# Fitting Nanobody Loops to an Anti-Sigma Factor Antagonist

The site considered here, on a bacterial anti-sigma factor antagonist, mixes greasy helical surface with polar and charged groups. A binder must cover the hydrocarbon without stranding those groups away from water or a bonding partner. All structures and outcomes below are computed, and no measured affinity supports them.

Target sequence: MEIRRSDEGTQVTLSVKGEIEVYSLPEFSRQVEALLDGPATVVLDLEALDYIDSSGLGFLVTLHERMERQGQRLILANLRSHVTRVFKITRLDQILDIRSGNEASTGA

Starting nanobody: QVQLQESGGGLVQAGGSLRLSCTASGRDSLILTMGWFRQAPGKEREFVATVLWFKDSTDYADSVKGRFTISRDNAKNTVYLQMNSLKPEDTAVYYCAASSLVYARRVEEYDYWGQGTQVTVSS

Co-folded model of the target and the binder:
């Protein structure tokens, strides 16, 4: 798993390549948790995300709740279609802020 | 493609305790909630307890609050139901269940079911 950070004003974007799952989750968690109580908006650019398991999904739910409590916004952008299906099956698309590439760009 | 196997059922005197275990196996990365249900003879399957698989967020039926505790051990892929102060009314087949939904409480929200384990509480 590879993560790249980009800062733009009050927004930080993390571009994630590979998989978010039980073995990669510690590294992913460490980098995302460093942004708690920091930027107003955290965008996860998931265009290069190939796979996510229940551990990764659970982490994103917990992260969303923690960021909401701190007045921060979490956005998941550019999900591939097969990964988007996972969020729909679990109905996490009704909880998390998920956007297409065009929506994420225009929403800034 | 998740298989659930319960254990720990049996016969116990009123006021006694039992601990049920449910081990999950198989390859389904989408389980987010684990729960326990029960079915007494001639009755519908009813909700007992639930826990999120990724955090200690639990809920209980009113009839078991304060007596039953659900817990999880993710390293062993196991969920437990500690049943204390058992009453004859707790006599039922207890089922472990798993769901891909968070906050699942209704029978129809659970995708996977164990075979059940009998709990009998004698007066």
């Amino acid at each position: 798993m590879e993560i790249r950070r980009s800062d733009e004003g009050t927004q930080v974007t993390l571009s994630v390549k590979g998989e978010i799952e039980v073995y990669s989750l510690p590294e992913f968690s460490r980098q995302v948790e460093a942004l708690l109580d920091g930027p107003a908006t955290v965008v996860l650019d998931l265009e290069a995300l190939d796979y996510i398991d229940s551990s990764g999904l659970g982490f994103l739910v917990t992260l969303h709740e923690r960021m909401e409590r701190q007045g921060q916004r979490l956005i998941l952008a550019n999900l591939r279609s097969h990964v988007t299906r996972v969020f729909k099956i679990t109905r996490l698309d009704q909880i998390l802020d998920i956007r297409s590439g065009n929506e994420a760009s225009t929403g800034a | 493609q998740v298989q659930l196997q319960e254990s720990g059922g049996g016969l116990v005197q009123a006021g006694g305790s039992l601990r049920l275990s449910c081990t999950a196996s198989g390859r389904d990365s989408l389980i987010l909630t684990m729960g326990w249900f029960r079915q007494a003879p001639g009755k519908e399957r009813e909700f007992v307890a639930t826990v999120l698989w990724f955090k200690d967020s639990t809920d209980y039926a009113d009839s078991v609050k304060g007596r039953f505790t659900i817990s999880r051990d993710n390293a062993k892929n196991t969920v437990y139901l500690q049943m204390n102060s058992l009453k004859p009314e707790d006599t039922a087949v207890y089922y472990c269940a798993a769901s891909s939904l968070v906050y699942a409480r209704r029978v129809e929200e659970y995708d996977y079911w164990g075979q059940g384990t009998q709990v009998t509480v004698s007066s």

Numbering is sequential along each chain, not by an antibody scheme, and mutations always refer to the binder. The starting design, which is the initial baseline, engages the target through all three complementarity-determining loops (CDRs).

## 1. S29K/L30R

S29K/L30R scores far below the baseline. In CDR1, Ser29 lies against target Asp53 and hydrogen-bonds with target Ser54, while Leu30 covers target Val86, Ile89 and Thr90. The variant cannot be placed reliably, possibly because arginine brings charge onto a largely nonpolar patch.

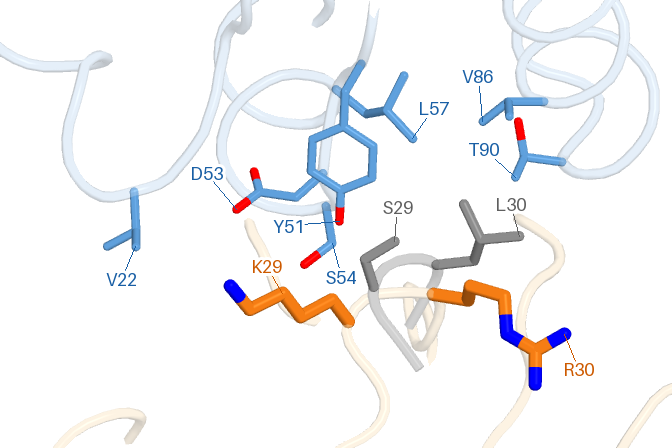
S29K/L30R near target Asp53, Ser54 and Val86, with old side chains gray, new ones orange and target residues blue. Dashes in these pictures mark polar contacts in a single prediction; only those that persist from model to model count as bonds in the text.

## 2. L30Q/L101Q

With L30Q/L101Q, predicted affinity decreases sharply. Leu101, in CDR3, normally rests against target Thr90 and Arg91. Replacing both leucines with polar amides plausibly weakens hydrophobic contact on either side of that threonine, and no dependable pose emerges.

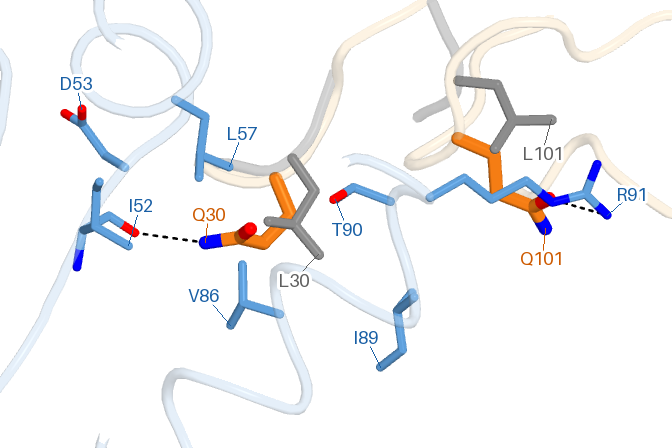
L30Q/L101Q beside target Val86, Thr90 and Arg91.

## 3. L30A/L101H

L30A/L101H ranks much lower, with an uncertain pose. Alanine is nonpolar but probably too short to replace leucine against target Val86, and histidine presents a polar ring to target Arg91. Either could be responsible.

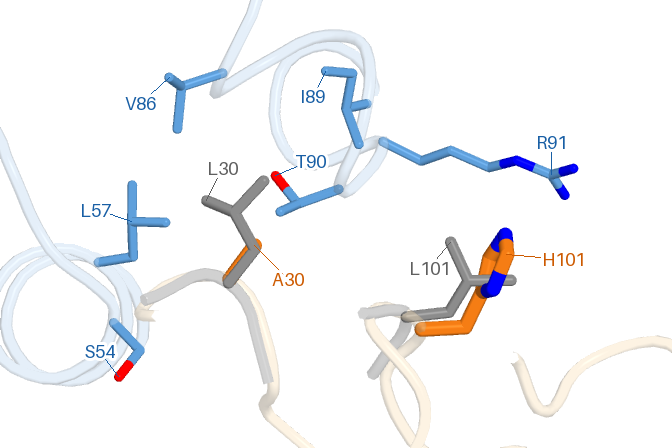
L30A/L101H laid onto the baseline pose, near target Val86, Thr90 and Arg91.

## 4. D56G/L101I

The modelled interface deteriorates severely with D56G/L101I. Asp56, in CDR2, has no persistent target partner, but glycine may loosen its loop. Isoleucine branches closer to the backbone than leucine and may fit poorly beside target Thr90. Without a credible complex, both explanations remain conjecture.

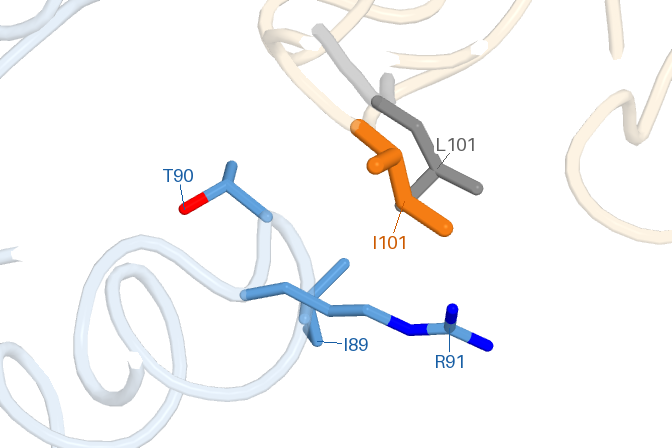
L101I beside target Ile89, Thr90 and Arg91.

## 5. L32V/F54L

L32V/F54L is far inferior by the score. Leu32, in CDR1, contacts target Ser54 and Thr90, while Phe54, in CDR2, covers target Gly58 and Val61. Glycine leaves room for a flat ring to approach a helix, so the smaller replacements may leave gaps, although their placement is unresolved.

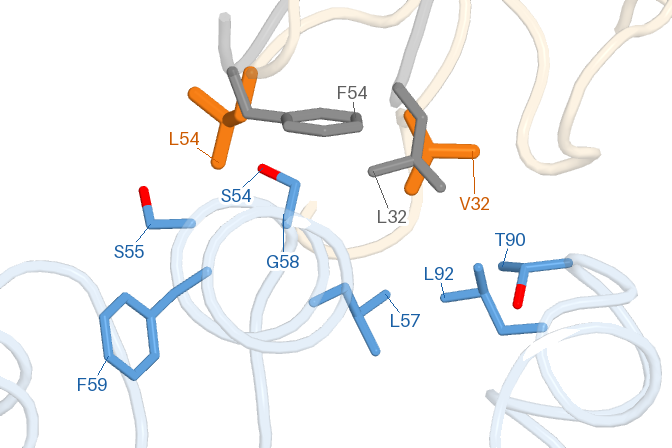
L32V/F54L near target Ser54, Gly58 and Thr90.

## 6. S100I/L101Y

S100I/L101Y also falls well below the baseline. Ser100, in CDR3, only grazes target Ile89 and Thr90. Enlarging both it and its neighbour may crowd this edge of the site, and no convincing binding mode remains.

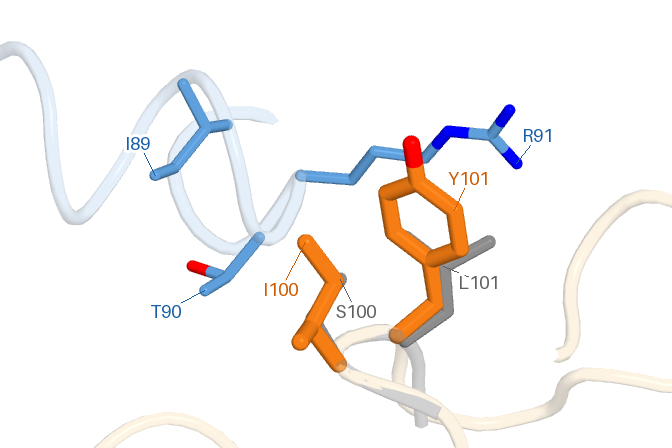
S100I/L101Y beside target Ile89, Thr90 and Arg91.

## 7. I31W/L101F

For I31W/L101F, predicted affinity decreases steeply. Ile31, in CDR1, makes only glancing contact with target Ser54. Both replacements are hydrophobic, yet the complex becomes uncertain, suggesting that at least one rigid ring is the wrong shape.

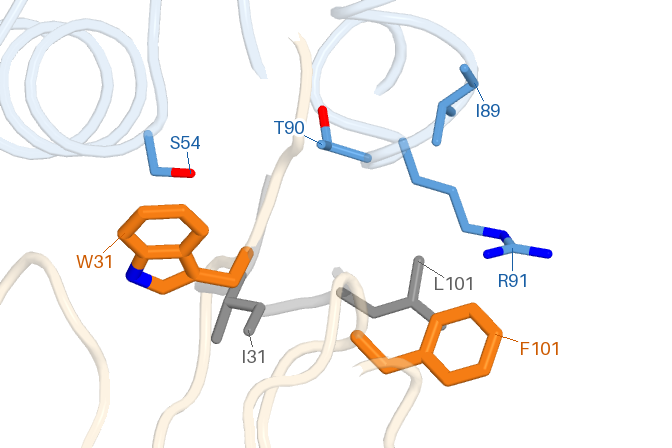
I31W/L101F near target Ser54, Thr90 and Arg91.

## 8. S100T/L101T

S100T/L101T ranks far lower and yields no trustworthy pose. The change at binder position 100 adds just a methyl group, whereas threonine at 101 is shorter and more polar than leucine. Lost contact with target Thr90 and Arg91 is a plausible cause.

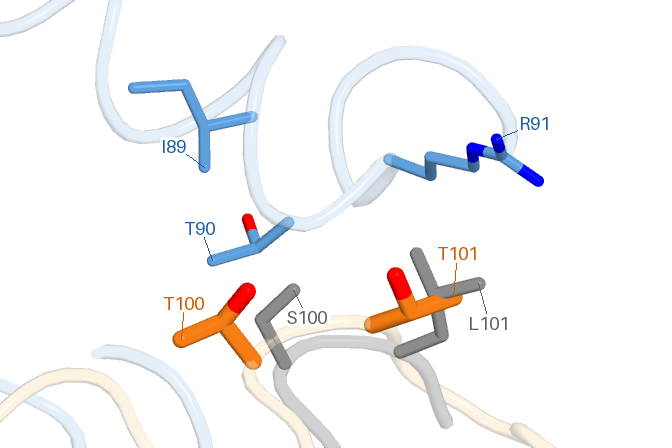
S100T/L101T beside target Ile89, Thr90 and Arg91.

## 9. L30F/K55R

L30F/K55R scores much below the baseline. Lys55, in CDR2, forms a salt bridge with target Glu65. Arginine keeps the charge but alters its geometry, while phenylalanine may be too broad for the space beside target Val86. The unresolved pose cannot distinguish these possibilities.

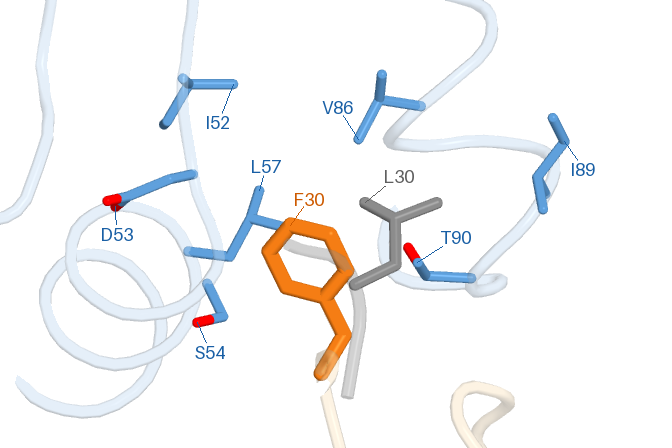
L30F near target Leu57, Val86, Ile89 and Thr90.

## 10. I31V/L101M

The modelled interface improves with I31V/L101M, which becomes the baseline. Val31 brushes target Ser54 as isoleucine did. Met101 keeps leucine's contact with target Arg91, though not with Thr90. Elsewhere in CDR3, Val102 gains a backbone-to-backbone hydrogen bond with target Thr90 and Glu109 a salt bridge with target Arg91, while Tyr103 loses its hydrogen bond to target Glu65.

Methionine is flexible and unbranched, which may let the loop settle as the polar, aromatic and β-branched replacements do not. The contribution of I31V cannot be separated, however.

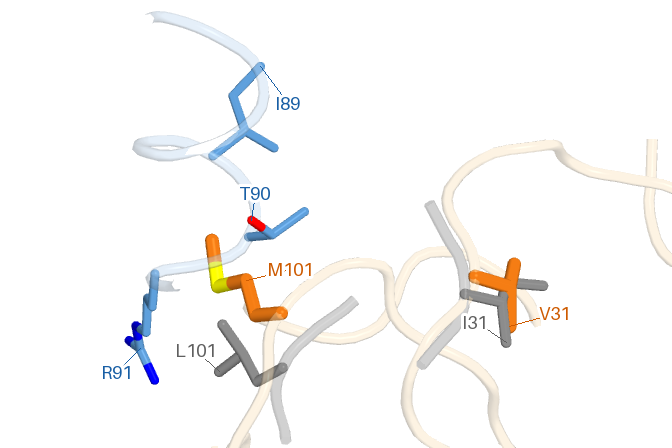
I31V/L101M, with target Ile89, Thr90 and Arg91 drawn.

## 11. S100A/V102Y

S100A/V102Y scores above the new baseline and replaces it. Ala100, like serine, skims target Ile89 and Thr90. Tyr102 gives up valine's packing and hydrogen bond with target Arg91, but retains the backbone bond with Thr90 and contact with Leu92, and now reaches target Val61 and Ile95. Fuller coverage of this hydrophobic cluster is a likely benefit, though neither mutation is tested alone.

CDR1 also adjusts. Leu30 gains contact with target Thr90 and the Val31 backbone bonds to target Ser54, while Ser29 loses hydrogen bonds with target Tyr51 and Ser54.

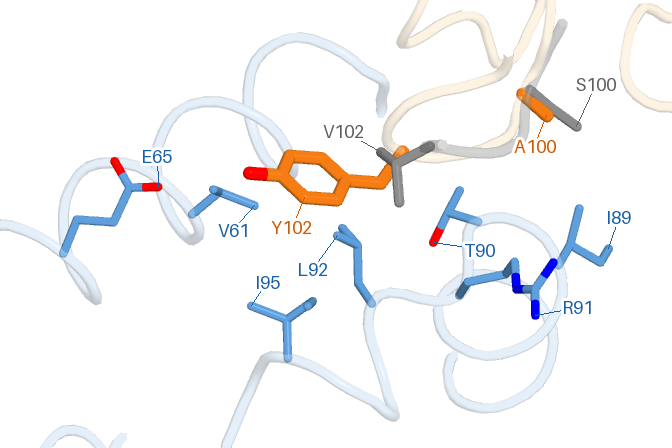
S100A/V102Y near target Val61, Thr90, Leu92 and Ile95.

## 12. R27N/S29P

R27N/S29P is inferior by the score. Neither arginine nor asparagine at CDR1 position 27 holds a lasting target contact. Pro29 forms backbone hydrogen bonds with target Ser54, which Ser29 now only grazes, but Val31 loses its own bond to that residue and Leu30 leaves target Thr90. Proline's constrained backbone may thus secure one part of the loop at its neighbours' expense.

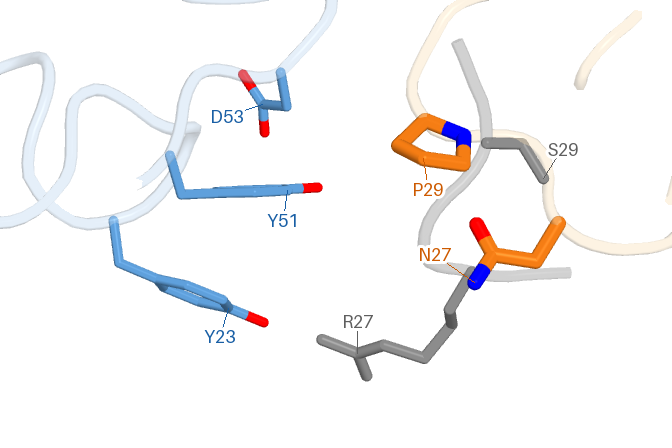
R27N/S29P near target Tyr23, Tyr51 and Asp53.

## 13. L32R/F54H

L32R/F54H causes a large decrease in predicted affinity, and the pose becomes unreliable. Leu32 now contacts target Leu92 as well as Ser54 and Thr90, a setting where arginine's charge may be costly to bury. Histidine likewise offers target Gly58 and Val61 a less hydrophobic ring than phenylalanine.

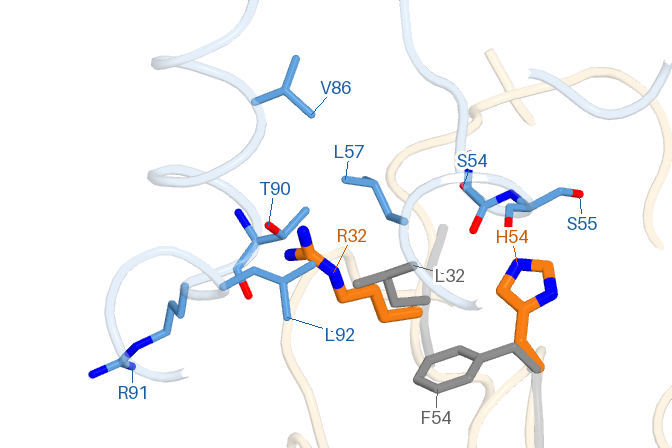
L32R/F54H laid onto the baseline pose, near target Ser54, Thr90 and Leu92.

## 14. L32A/K55A

L32A/K55A ranks lower than the baseline. Ala32 keeps none of leucine's regular contacts, and Ala55 exchanges the salt bridge with target Glu65 for faint contact with target Gly58 and Thr62. Leu30 also loses target Val86 and Thr90, and Val31 its hydrogen bond to target Ser54.

The binder's Phe54 gains contact with target Ser54, and its Ser57 and Tyr102 hydrogen-bond to target Glu65 and the Gly58 backbone, respectively. These gains apparently cannot repay the lost packing and charge pairing.

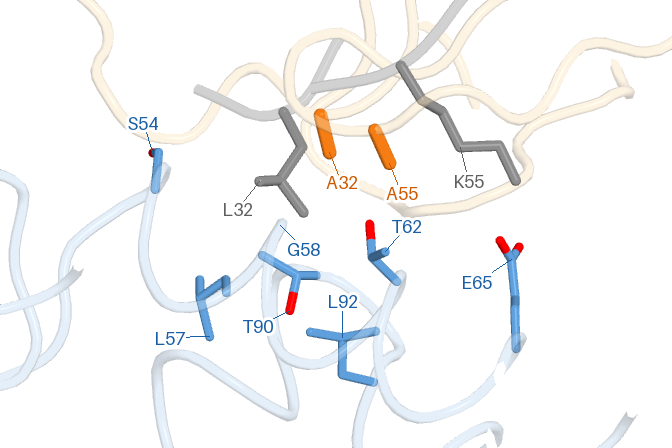
L32A/K55A near target Ser54, Glu65, Thr90 and Leu92.

## 15. L30Y/E109M

With L30Y/E109M, the modelled interface deteriorates greatly, leaving no well-defined complex. Tyrosine may overfill the space that Leu30 occupies against target Val86 and Thr90. Glu109 only lightly contacts target Arg91 in this baseline, but methionine removes a complementary charge there.

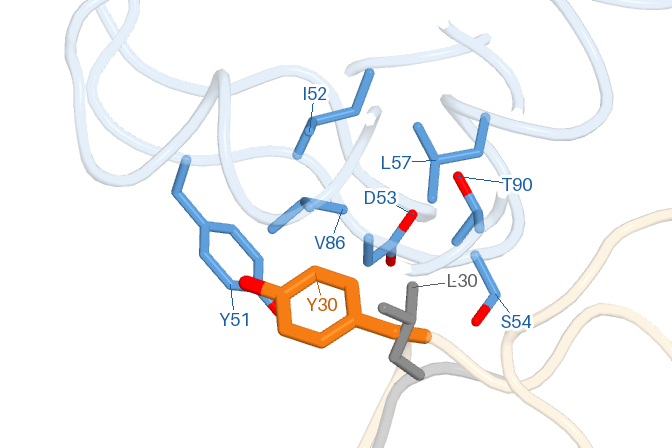
L30Y near target Asp53, Leu57, Val86 and Thr90.

## 16. L30I/W53T

L30I/W53T is superior by the score and is carried forward. Ile30 lies against target Asp53 and Leu57, whereas leucine contacts target Val86 and Thr90. Unlike the other replacements at this position, it preserves both size and aliphatic character, which may explain its acceptance. Neither tryptophan nor threonine at CDR2 position 53 engages the target consistently, so the contacts do not reveal that mutation's share.

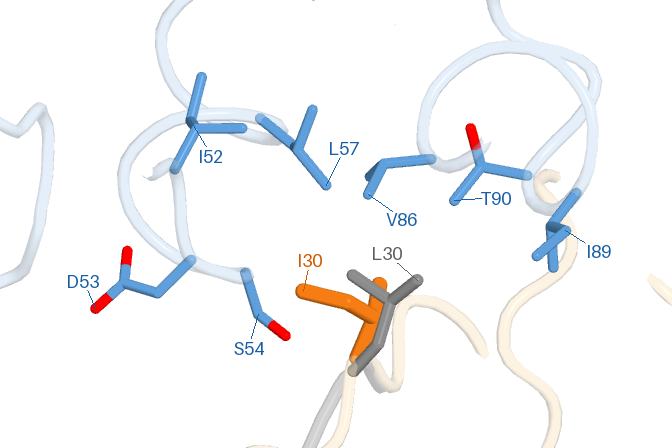
L30I near target Asp53, Leu57, Val86 and Thr90.

## The resulting design

Variant 16 is the best overall. It carries L30I/I31V/W53T/S100A/L101M/V102Y, ranks far higher than the start and has a confidently predicted interface.

Final nanobody: QVQLQESGGGLVQAGGSLRLSCTASGRDSIVLTMGWFRQAPGKEREFVATVLTFKDSTDYADSVKGRFTISRDNAKNTVYLQMNSLKPEDTAVYYCAASAMYYARRVEEYDYWGQGTQVTVSS

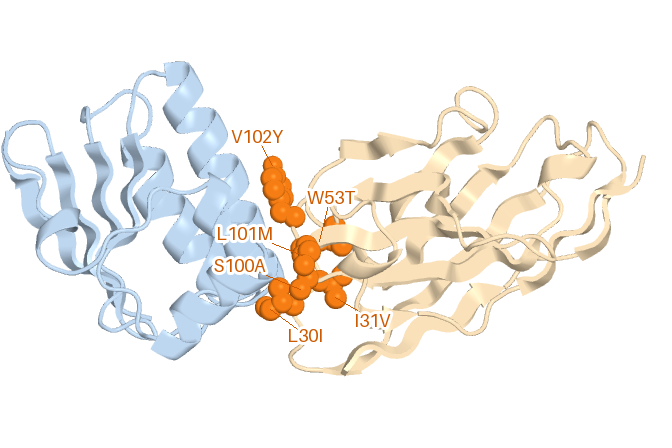
The whole final complex, with the target pale blue, the binder pale orange and side chains that differ from the start as orange spheres.

## What the target asks of a binder

The predictions favor medium aliphatic side chains in CDR1: Ile30 against target Asp53 and Leu57, and Leu32 against target Ser54, Thr90 and Leu92. They favor aromatic rings on the hydrophobic helical surface, with Phe54 over target Gly58 and Val61, and Tyr102 over target Val61, Leu92 and Ile95. Flexible Met101 lies along target Arg91, beside a small residue at binder position 100.

Polar contacts complete the modelled interface. The backbones of Val31 and Tyr102 hydrogen-bond with target Ser54 and Thr90, respectively, while Lys55 pairs with target Glu65 and Glu109 with target Arg91.

Because every variant changes two residues, the cautions are inferences. The predictions argue against charged, polar, aromatic or very small residues at binder position 30, shortening or charging 32, replacing Phe54 or Lys55, and polar, aromatic or β-branched residues at 101. Hydrophobicity alone appears insufficient unless the side chain's shape also fits.